The starting design is a nanobody (VHH) modelled against the crossover junction endodeoxyribonuclease RusA. Every structure and binding outcome described here is computed, not measured.

Target sequence: MISIRLPWPPSNNTYYRNTQSGTLISERGRSYRRSVLQHCLAQGIRRTAGPVRVVIHASPPDRRKRDLDNLLKGLLDSLTKAGAWDDDGLVDDLRIVRGEVKAGGEVLVTIEALA

Starting nanobody sequence: QVQLQESGGGLVQAGGSLRLSCTYSGQTSSILAFGWFRQAPGKERETVATIYRIDGSTQYADAVKGRFTISRDNAKDTVYLEMNSLKPEDTAVYYCASTSGYADEEDYDNWGQGTQVTVSS

In silico complex, binder last:
């Protein structure tokens, strides 16, 4: 079981930008992707092989209402690119829970092998 | 809290070189990245270069690629900006900054006072 603390992710609409030819990662999304990589390195996160359970505790930056699923695409994409697992298709069990407000916002991600 | 202090600015002729230094202190274990920024008179401040604390990876603005190098010396708690092949358009106040979250300019939360670089033709 591995736990990592990460900055509050951009919403799906901020992480990606829509173009006439399709959806691309935004500049803000690329910035988050780099930040996740550095936080993984700083916290000593190693790859988990095989299918995984992922539990996300999302501590929002303020009391404004936010849809929790709007955090998922950027967060999971960034963790995949940082090498937390081999492929996002291996996330077989996913849970996200709203936490208490924390200044600046934060997510705690717990990763557990299912095999 | 992180404190940052720039030094090494000055007057240099076009085509010349200059090295800026940024010493840092305080709660430095929380730093994700350091950046060099610059602001010319009448222009918006812009990112010049970024270095990530943990793996040392770097990013550069297109205008300075191949001419400027950002580096860090852990033993001296110092970040450097080596500026080569300087042009008059590089004239600006240069700032060192640090961030603990994202590395976009809006996210940098600790800033130095700035050091003037003037490139004469």
């Amino acid at each position: 079981m591995i736990s990592i603390r990460l900055p509050w992710p951009p919403s799906n609409n901020t992480y990606y930008r829509n173009t006439q030819s399709g959806t691309l990662i935004s500049e803000r999304g690329r910035s988050y992707r780099r930040s996740v990589l550095q936080h993984c390195l700083a916290q000593g996160i190693r790859r988990t092989a095989g299918p995984v359970r992922v539990v996300i505790h999302a501590s929002p930056p303020d009391r404004r209402k936010r849809d929790l699923d709007n955090l998922l695409k950027g967060l999971l994409d960034s963790l995949t690119k940082a090498g937390a697992w081999d492929d996002d298709g291996l996330v077989d069990d996913l849970r996200i829970v709203r936490g208490e407000v924390k200044a600046g916002g934060e997510v705690l991600v717990t990763i557990e092998a299912l095999a | 809290q992180v404190q940052l202090q720039e030094s090494g600015g000055g007057l240099v002729q076009a085509g010349g070189s200059l090295r800026l230094s940024c010493t840092y202190s305080g709660q430095t274990s929380s730093i994700l990245a350091f950046g060099w920024f610059r602001q010319a008179p009448g222009k918006e401040r812009e990112t010049v270069a970024t270095i990530y604390r943990i793996d040392g990876s770097t990013q550069y603005a297109d205008a300075v690629k191949g001419r400027f190098t950002i580096s860090r010396d852990n033993a001296k708690d110092t970040v450097y900006l080596e500026m080569n092949s300087l042009k008059p358009e590089d004239t600006a106040v240069y700032y060192c900054a640090s961030t603990s979250g994202y590395a976009d300019e809006e996210d940098y939360d600790n800033w130095g006072q700035g050091t003037q670089v003037t490139v004469s033709s």

Numbering runs sequentially along each chain and follows no antibody scheme. The nanobody sits on a mostly helical patch of the target. In CDR1, L32 rests against target S35, Q38 and H39. In CDR2, Y52 lies against target R34 and Q38, and I54 covers target L41 and A42, while D55 and Q59 hydrogen-bond to target Q38 and R34, respectively. In CDR3, the G101 backbone hydrogen-bonds to target S35, Y102 reaches between the helix and the loop around target P7, and D104, E106 and D107 form salt bridges with target R28.

## S100T

With the edit S100T in CDR3, the modelled interface improves over the starting design. Both serine and threonine only graze target H39, so the contacts do not explain the gain. Threonine keeps the hydroxyl and adds a methyl branch, which may steady the loop. This mutant becomes the current lead.

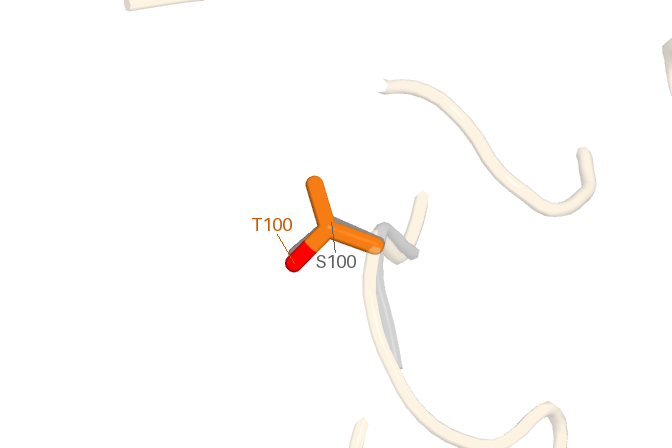
Close-up of S100T, with the old side chain gray and the new one orange; target residues, blue in these views, are too distant to be drawn here. Dashes in these pictures mark polar contacts in a single prediction; the text follows the consensus of the predictions, so the two can differ.

## I54T

The I54T mutant is expected to be a much weaker binder than the current lead. In CDR2, isoleucine covers the nonpolar target pair L41 and A42. Threonine keeps A42 and hydrogen-bonds to target Q38, but loses L41. Binder D55 also leaves L41 and binder Y52 stops resting against target R34, although binder L32 picks up target H39. The new hydrogen bond probably cannot repay the lost hydrophobic contact, and I54 stays.

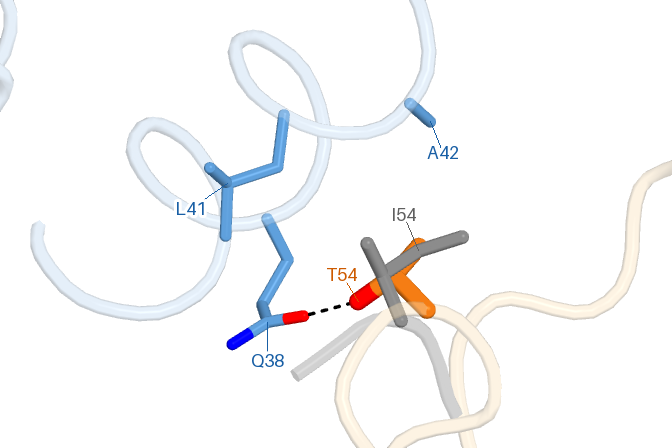
I54T beside target Q38, L41 and A42.

## G101R and D104V

When CDR3 takes G101R and D104V together, the modelled interface deteriorates sharply. Arginine keeps the backbone hydrogen bond to target S35. Valine, being nonpolar, gives up the aspartate's salt bridge to target R28 and hydrogen bond to target S31, though the binder's A103 backbone now bonds to S31. The lost charge pair is a plausible cause, but the bulky arginine may contribute. Neither edit is kept.

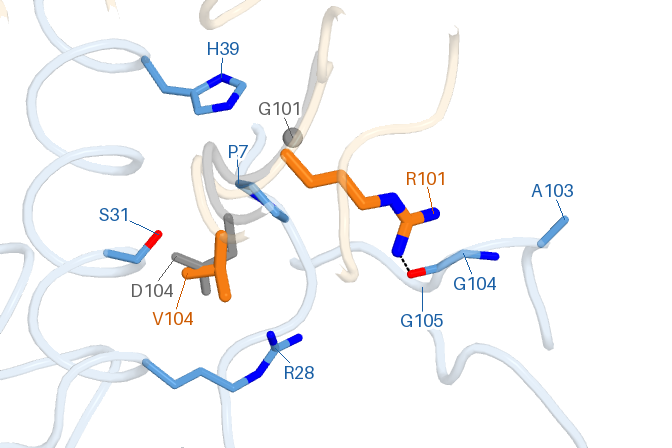
G101R and D104V, with target residues including P7, R28, S31 and H39.

## Y102E

Y102E gives a mutant expected to be a far weaker binder. The CDR3 tyrosine touches target P7, P10, R28, S31 and Y32 and hydrogen-bonds to the backbone of target W8. With glutamate, the nanobody cannot be placed reliably. A charged group may be a poor match for a site partly lined by prolines and an aromatic ring. The edit is dropped.

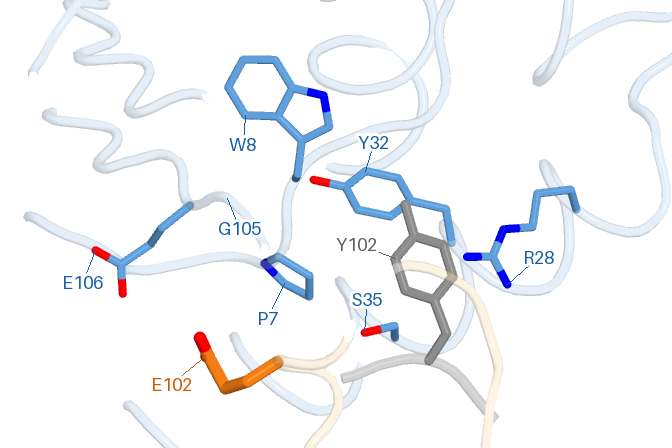
Y102E laid onto the earlier design's pose, near target P7, W8, R28, Y32 and S35.

## I54F and Y102F

With phenylalanine at two sites, I54F and Y102F, the modelled interface deteriorates greatly. No dependable pose emerges, so the new contacts are unknown. I54F puts a larger ring where isoleucine meets target L41 and A42, and Y102F removes the hydroxyl that can bond to the backbone of target W8. Either could be responsible, and the current lead is unchanged.

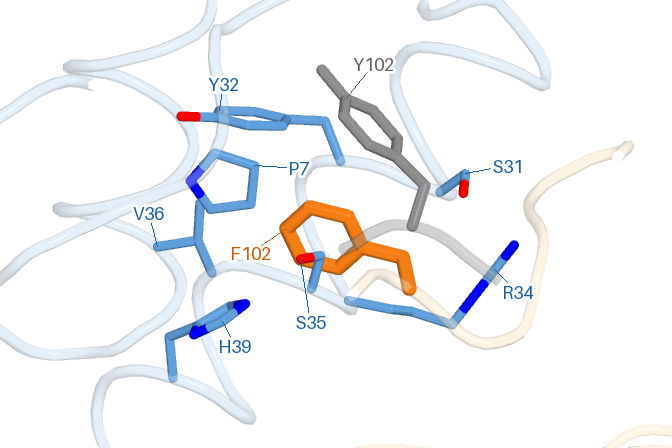
Y102F overlaid on the earlier pose, with target residues including P7, S31, Y32 and S35.

## Y52A and G101E

The mutant carrying Y52A and G101E is expected to be a much weaker binder. In the current lead, Y52 hydrogen-bonds to target R34 and lies against both R34 and Q38, while the G101 backbone bonds to target S35. The mutant's placement is uncertain. Alanine removes a broad contact surface and glutamate adds bulk and charge near the helix, so both may cost something. Both are discarded.

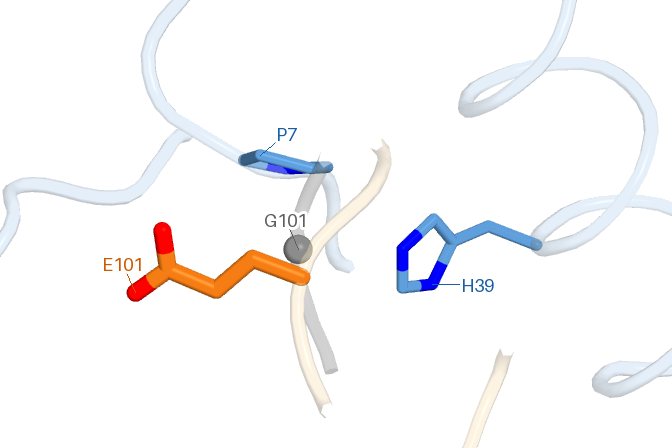
G101E placed on the earlier pose, beside target P7 and H39.

## L32Y and A103G

After L32Y in CDR1 and A103G in CDR3, the modelled interface deteriorates severely. Leucine sits against target S35 and Q38, and alanine just brushes target S31. The mutant has no trustworthy pose to compare. Tyrosine may be too large for the leucine's place, or glycine may loosen CDR3. The current lead stands.

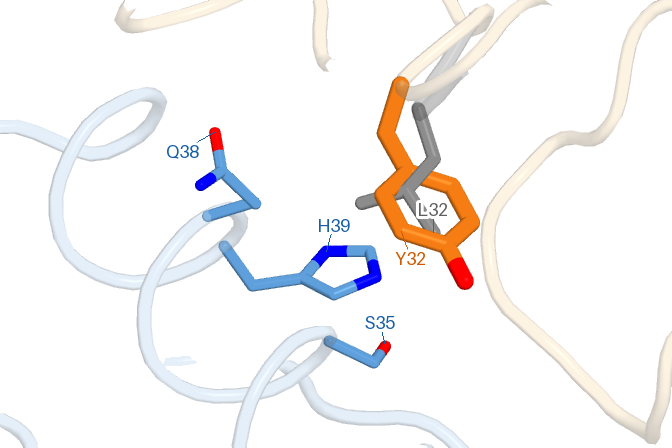
L32Y superimposed on the earlier pose, with target S35, Q38 and H39.

## I54P and T100H

Combining I54P with T100H is expected to make a far weaker binder. The prediction does not settle on a binding position. Proline restricts the backbone and could distort CDR2 where it meets target L41 and A42, while histidine brings a ring to a position that only skims target H39. Their effects cannot be separated, and neither goes forward.

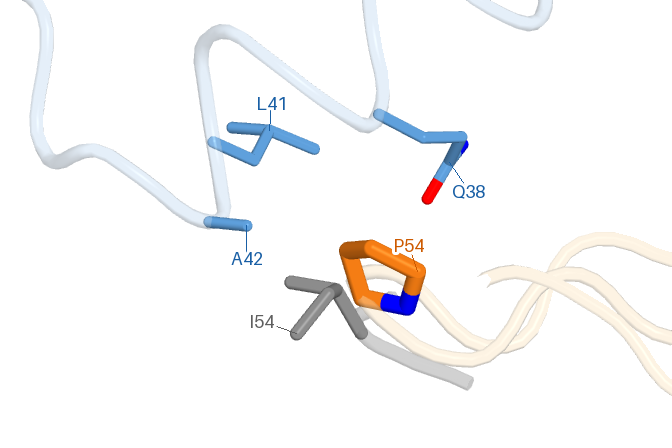
I54P laid onto the earlier pose, next to target Q38, L41 and A42.

## S57T and Y102V

With S57T in CDR2 and Y102V in CDR3, the modelled interface improves. Position 57 stays at the fringe of target Q38. Valine keeps contact with target P7, S31 and Y32 and adds S35, while giving up W8, P10 and R28.

The neighbouring contacts shift too. The binder's G101 backbone switches its hydrogen bond from target S35 to H39, and its A103 backbone takes over at S35. Binder L32 gains contact with H39, while binder Y52 no longer rests on target R34. A compact nonpolar residue at 102 may let the CDR3 backbone lie more snugly along the helix, although valine is not tested alone. Both edits pass into the current lead.

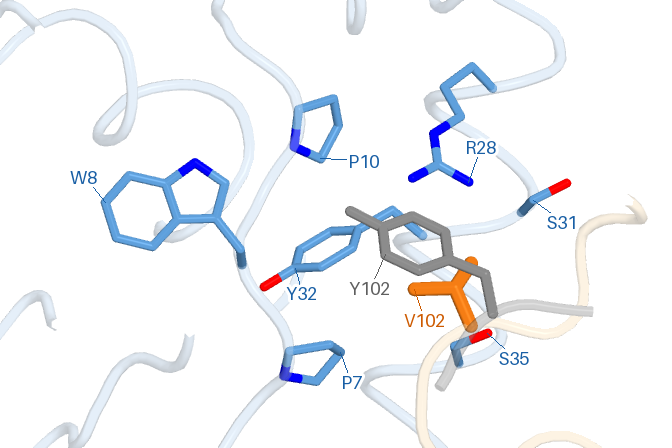
Y102V among target P7, W8, P10, R28, S31, Y32 and S35.

## V102D and D104S

V102D paired with D104S is expected to give a weaker binder. Aspartate at 102 still touches target P7, forms a salt bridge with target R28 and hydrogen-bonds to target S35, but loses the valine's close fit against S31 and Y32. Serine at 104 replaces a salt bridge to R28 with hydrogen bonds to R28 and S31. Polar groups must shed water to pair up, which may be why these new bonds fail to compensate. The pair is not retained.

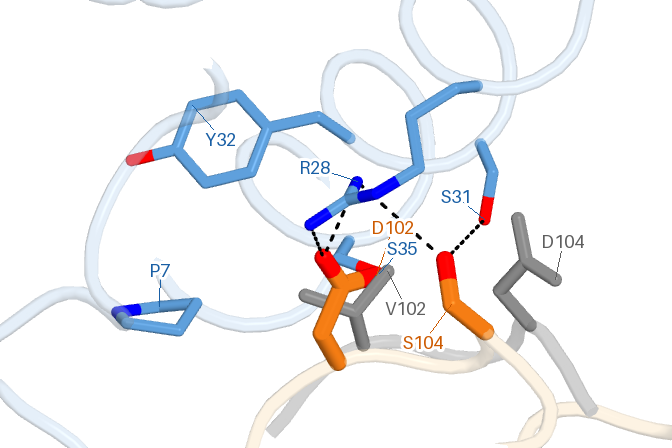
V102D and D104S with target P7, R28, S31, Y32 and S35.

## T57S and E106D

When T57S restores the original serine and E106D shortens an acidic CDR3 side chain, the modelled interface improves. Either residue at 57 makes only glancing contact with target Q38. Binder E106, paired with target R28 in the starting design, has no stable target contact by this stage, and neither does D106. The contacts leave the gain unexplained, and neither edit can take sole credit. This mutant is now the current lead.

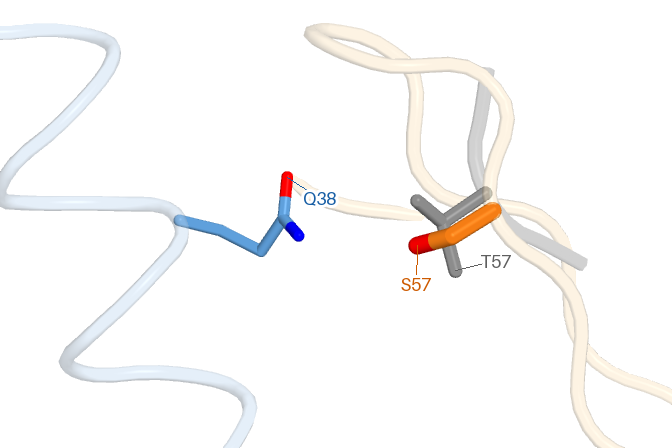
T57S beside target Q38.

## L32F

The single edit L32F is expected to produce a much weaker binder. Leucine fits against target S35, Q38 and H39, whereas the phenylalanine mutant finds no reliable position. Both side chains are hydrophobic, so size or shape is the likelier problem, in keeping with the earlier mutant containing L32Y. Leucine is retained.

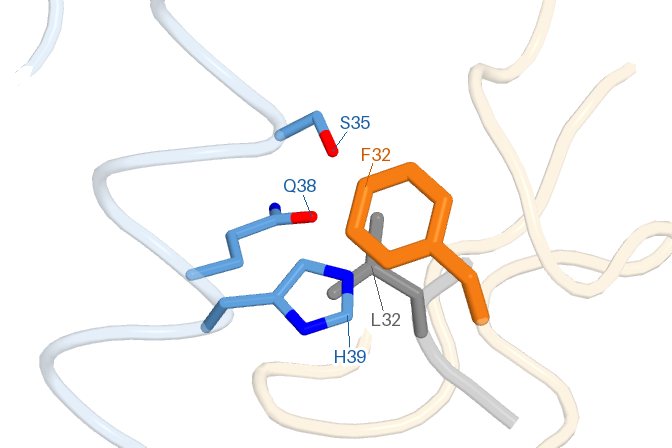
L32F with target S35, Q38 and H39.

## Y52L and G101S

Under Y52L and G101S, the modelled interface deteriorates steeply. In the current lead, Y52 leans on target Q38 and the G101 backbone bonds to target H39. The mutant's pose is too uncertain to show what becomes of them. Leucine may not replace the flat ring, or the loop may need glycine's small size and flexibility. Both edits are set aside.

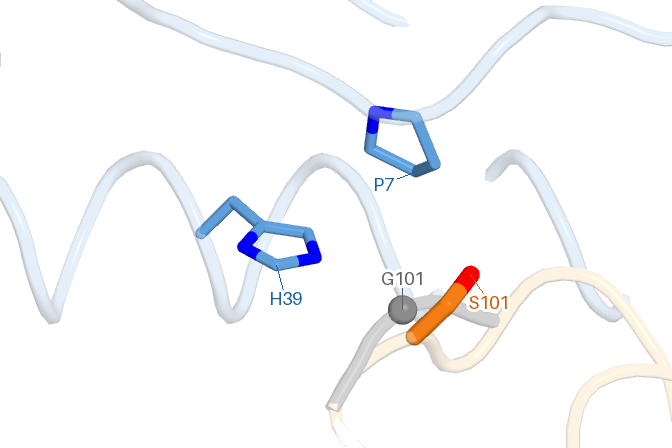
G101S overlaid on the earlier pose, near target P7 and H39.

## Y52T and D104E

The mutant with Y52T and D104E is expected to be a far weaker binder. Its position on the target is unresolved. Threonine removes the ring that meets target Q38. Glutamate keeps the charge of D104, but its extra length could upset the salt bridge to target R28 and the hydrogen bond to target S31. The loss may come from either edit, and neither is adopted.

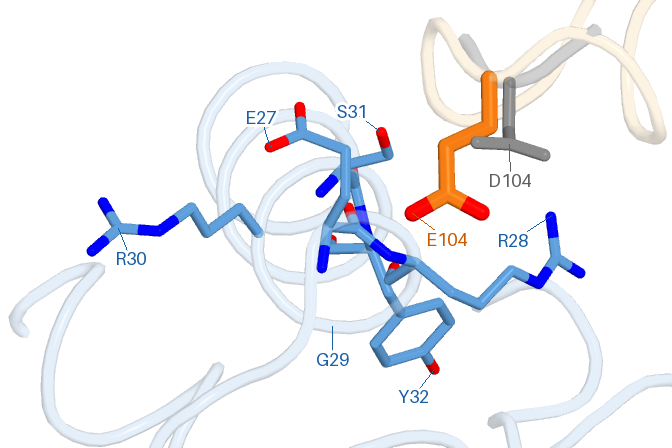
D104E placed on the earlier pose, with target residues E27 through Y32.

## T100S and V102F

With T100S and V102F in CDR3, the modelled interface deteriorates by a wide margin. No convincing pose is found. T100S undoes the earlier favorable edit near target H39, and phenylalanine may crowd the space that valine fills among target P7, S31, Y32 and S35. Tyrosine does fit here in the starting design, so bulk alone is an incomplete explanation. The current lead keeps T100 and V102.

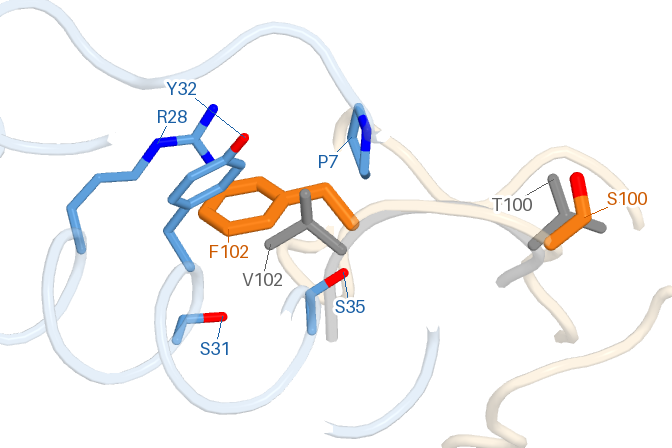
V102F and T100S with target P7, R28, S31, Y32 and S35.

## L32H

L32H in CDR1 is expected to leave the nanobody a much weaker binder. The leucine's contacts with target S35, Q38 and H39 give way to an uncertain placement. Histidine is more polar than leucine and, like phenylalanine and tyrosine, has a rigid ring, which suggests that this site suits an aliphatic side chain. The edit is not carried forward.

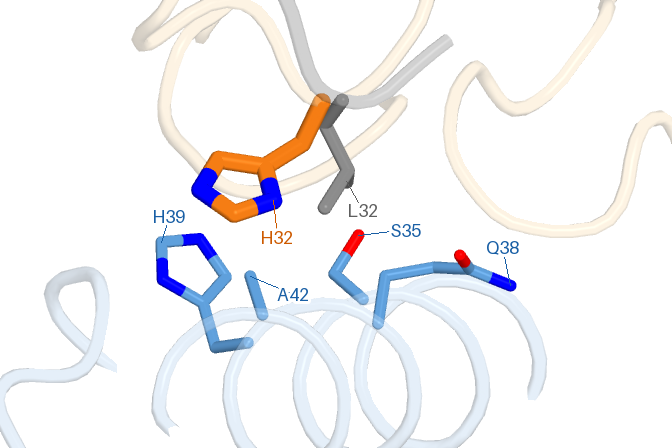
L32H beside target S35, Q38, H39 and A42.

## T100V and A103S

On adding T100V and A103S, the modelled interface deteriorates greatly. In the current lead, T100 lightly touches target H39 and the A103 backbone hydrogen-bonds to target S35. The mutant cannot be positioned with confidence. Removing one hydroxyl and adding another might alter the shape of CDR3, but the contacts do not account for so large a loss. Neither edit is kept.

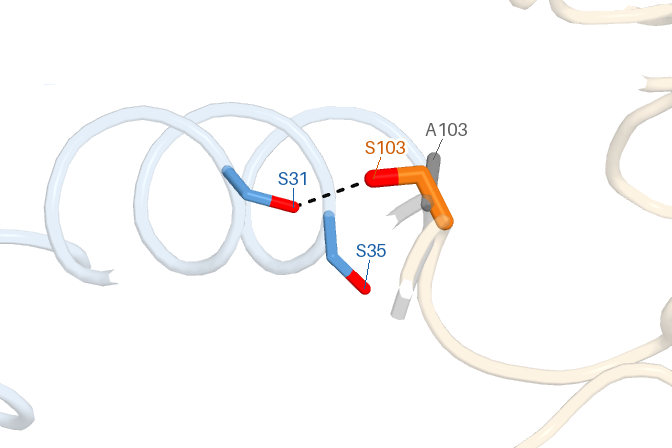
A103S with target S31 and S35.

## The final design

The best design overall is the mutant made by T57S and E106D. It differs from the start by S100T, Y102V and E106D, since position 57 has returned to serine. Its interface is predicted with confidence, and it is expected to be a much stronger binder than the starting nanobody.

Final nanobody sequence: QVQLQESGGGLVQAGGSLRLSCTYSGQTSSILAFGWFRQAPGKERETVATIYRIDGSTQYADAVKGRFTISRDNAKDTVYLEMNSLKPEDTAVYYCASTTGVADEDDYDNWGQGTQVTVSS

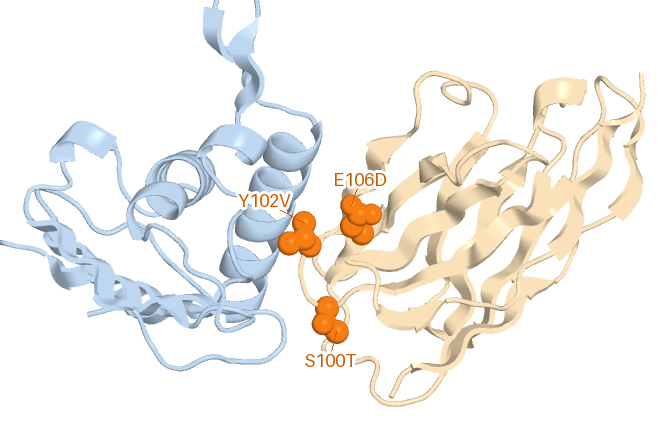
The whole final complex, with the target pale blue, the binder pale orange and the side chains that differ from the start as orange spheres.

## What this target wants from a binder

The predictions favor compact nonpolar side chains along the target helix: binder L32 against S35, Q38 and H39, binder I54 over L41 and A42, and binder V102 between P7 and the helix at S31, Y32 and S35. Polar contacts complete the fit. The backbones of binder G101 and A103 bond to target H39 and S35, binder D55 bonds to target Q38 beside the ring of binder Y52, and the acidic binder residues D104 and D107 pair with target R28. Threonine is preferred to serine at binder position 100, despite minimal contact.

The clearest things to avoid on the binder, each shown by single edits, are rings at 32, a small polar residue at 54 and glutamate at 102. Paired edits suggest, less firmly, keeping Y52, G101, A103 and D104 and avoiding aspartate or phenylalanine at 102. Across these predictions, extra hydrogen bonds do not appear to make up for lost nonpolar contact.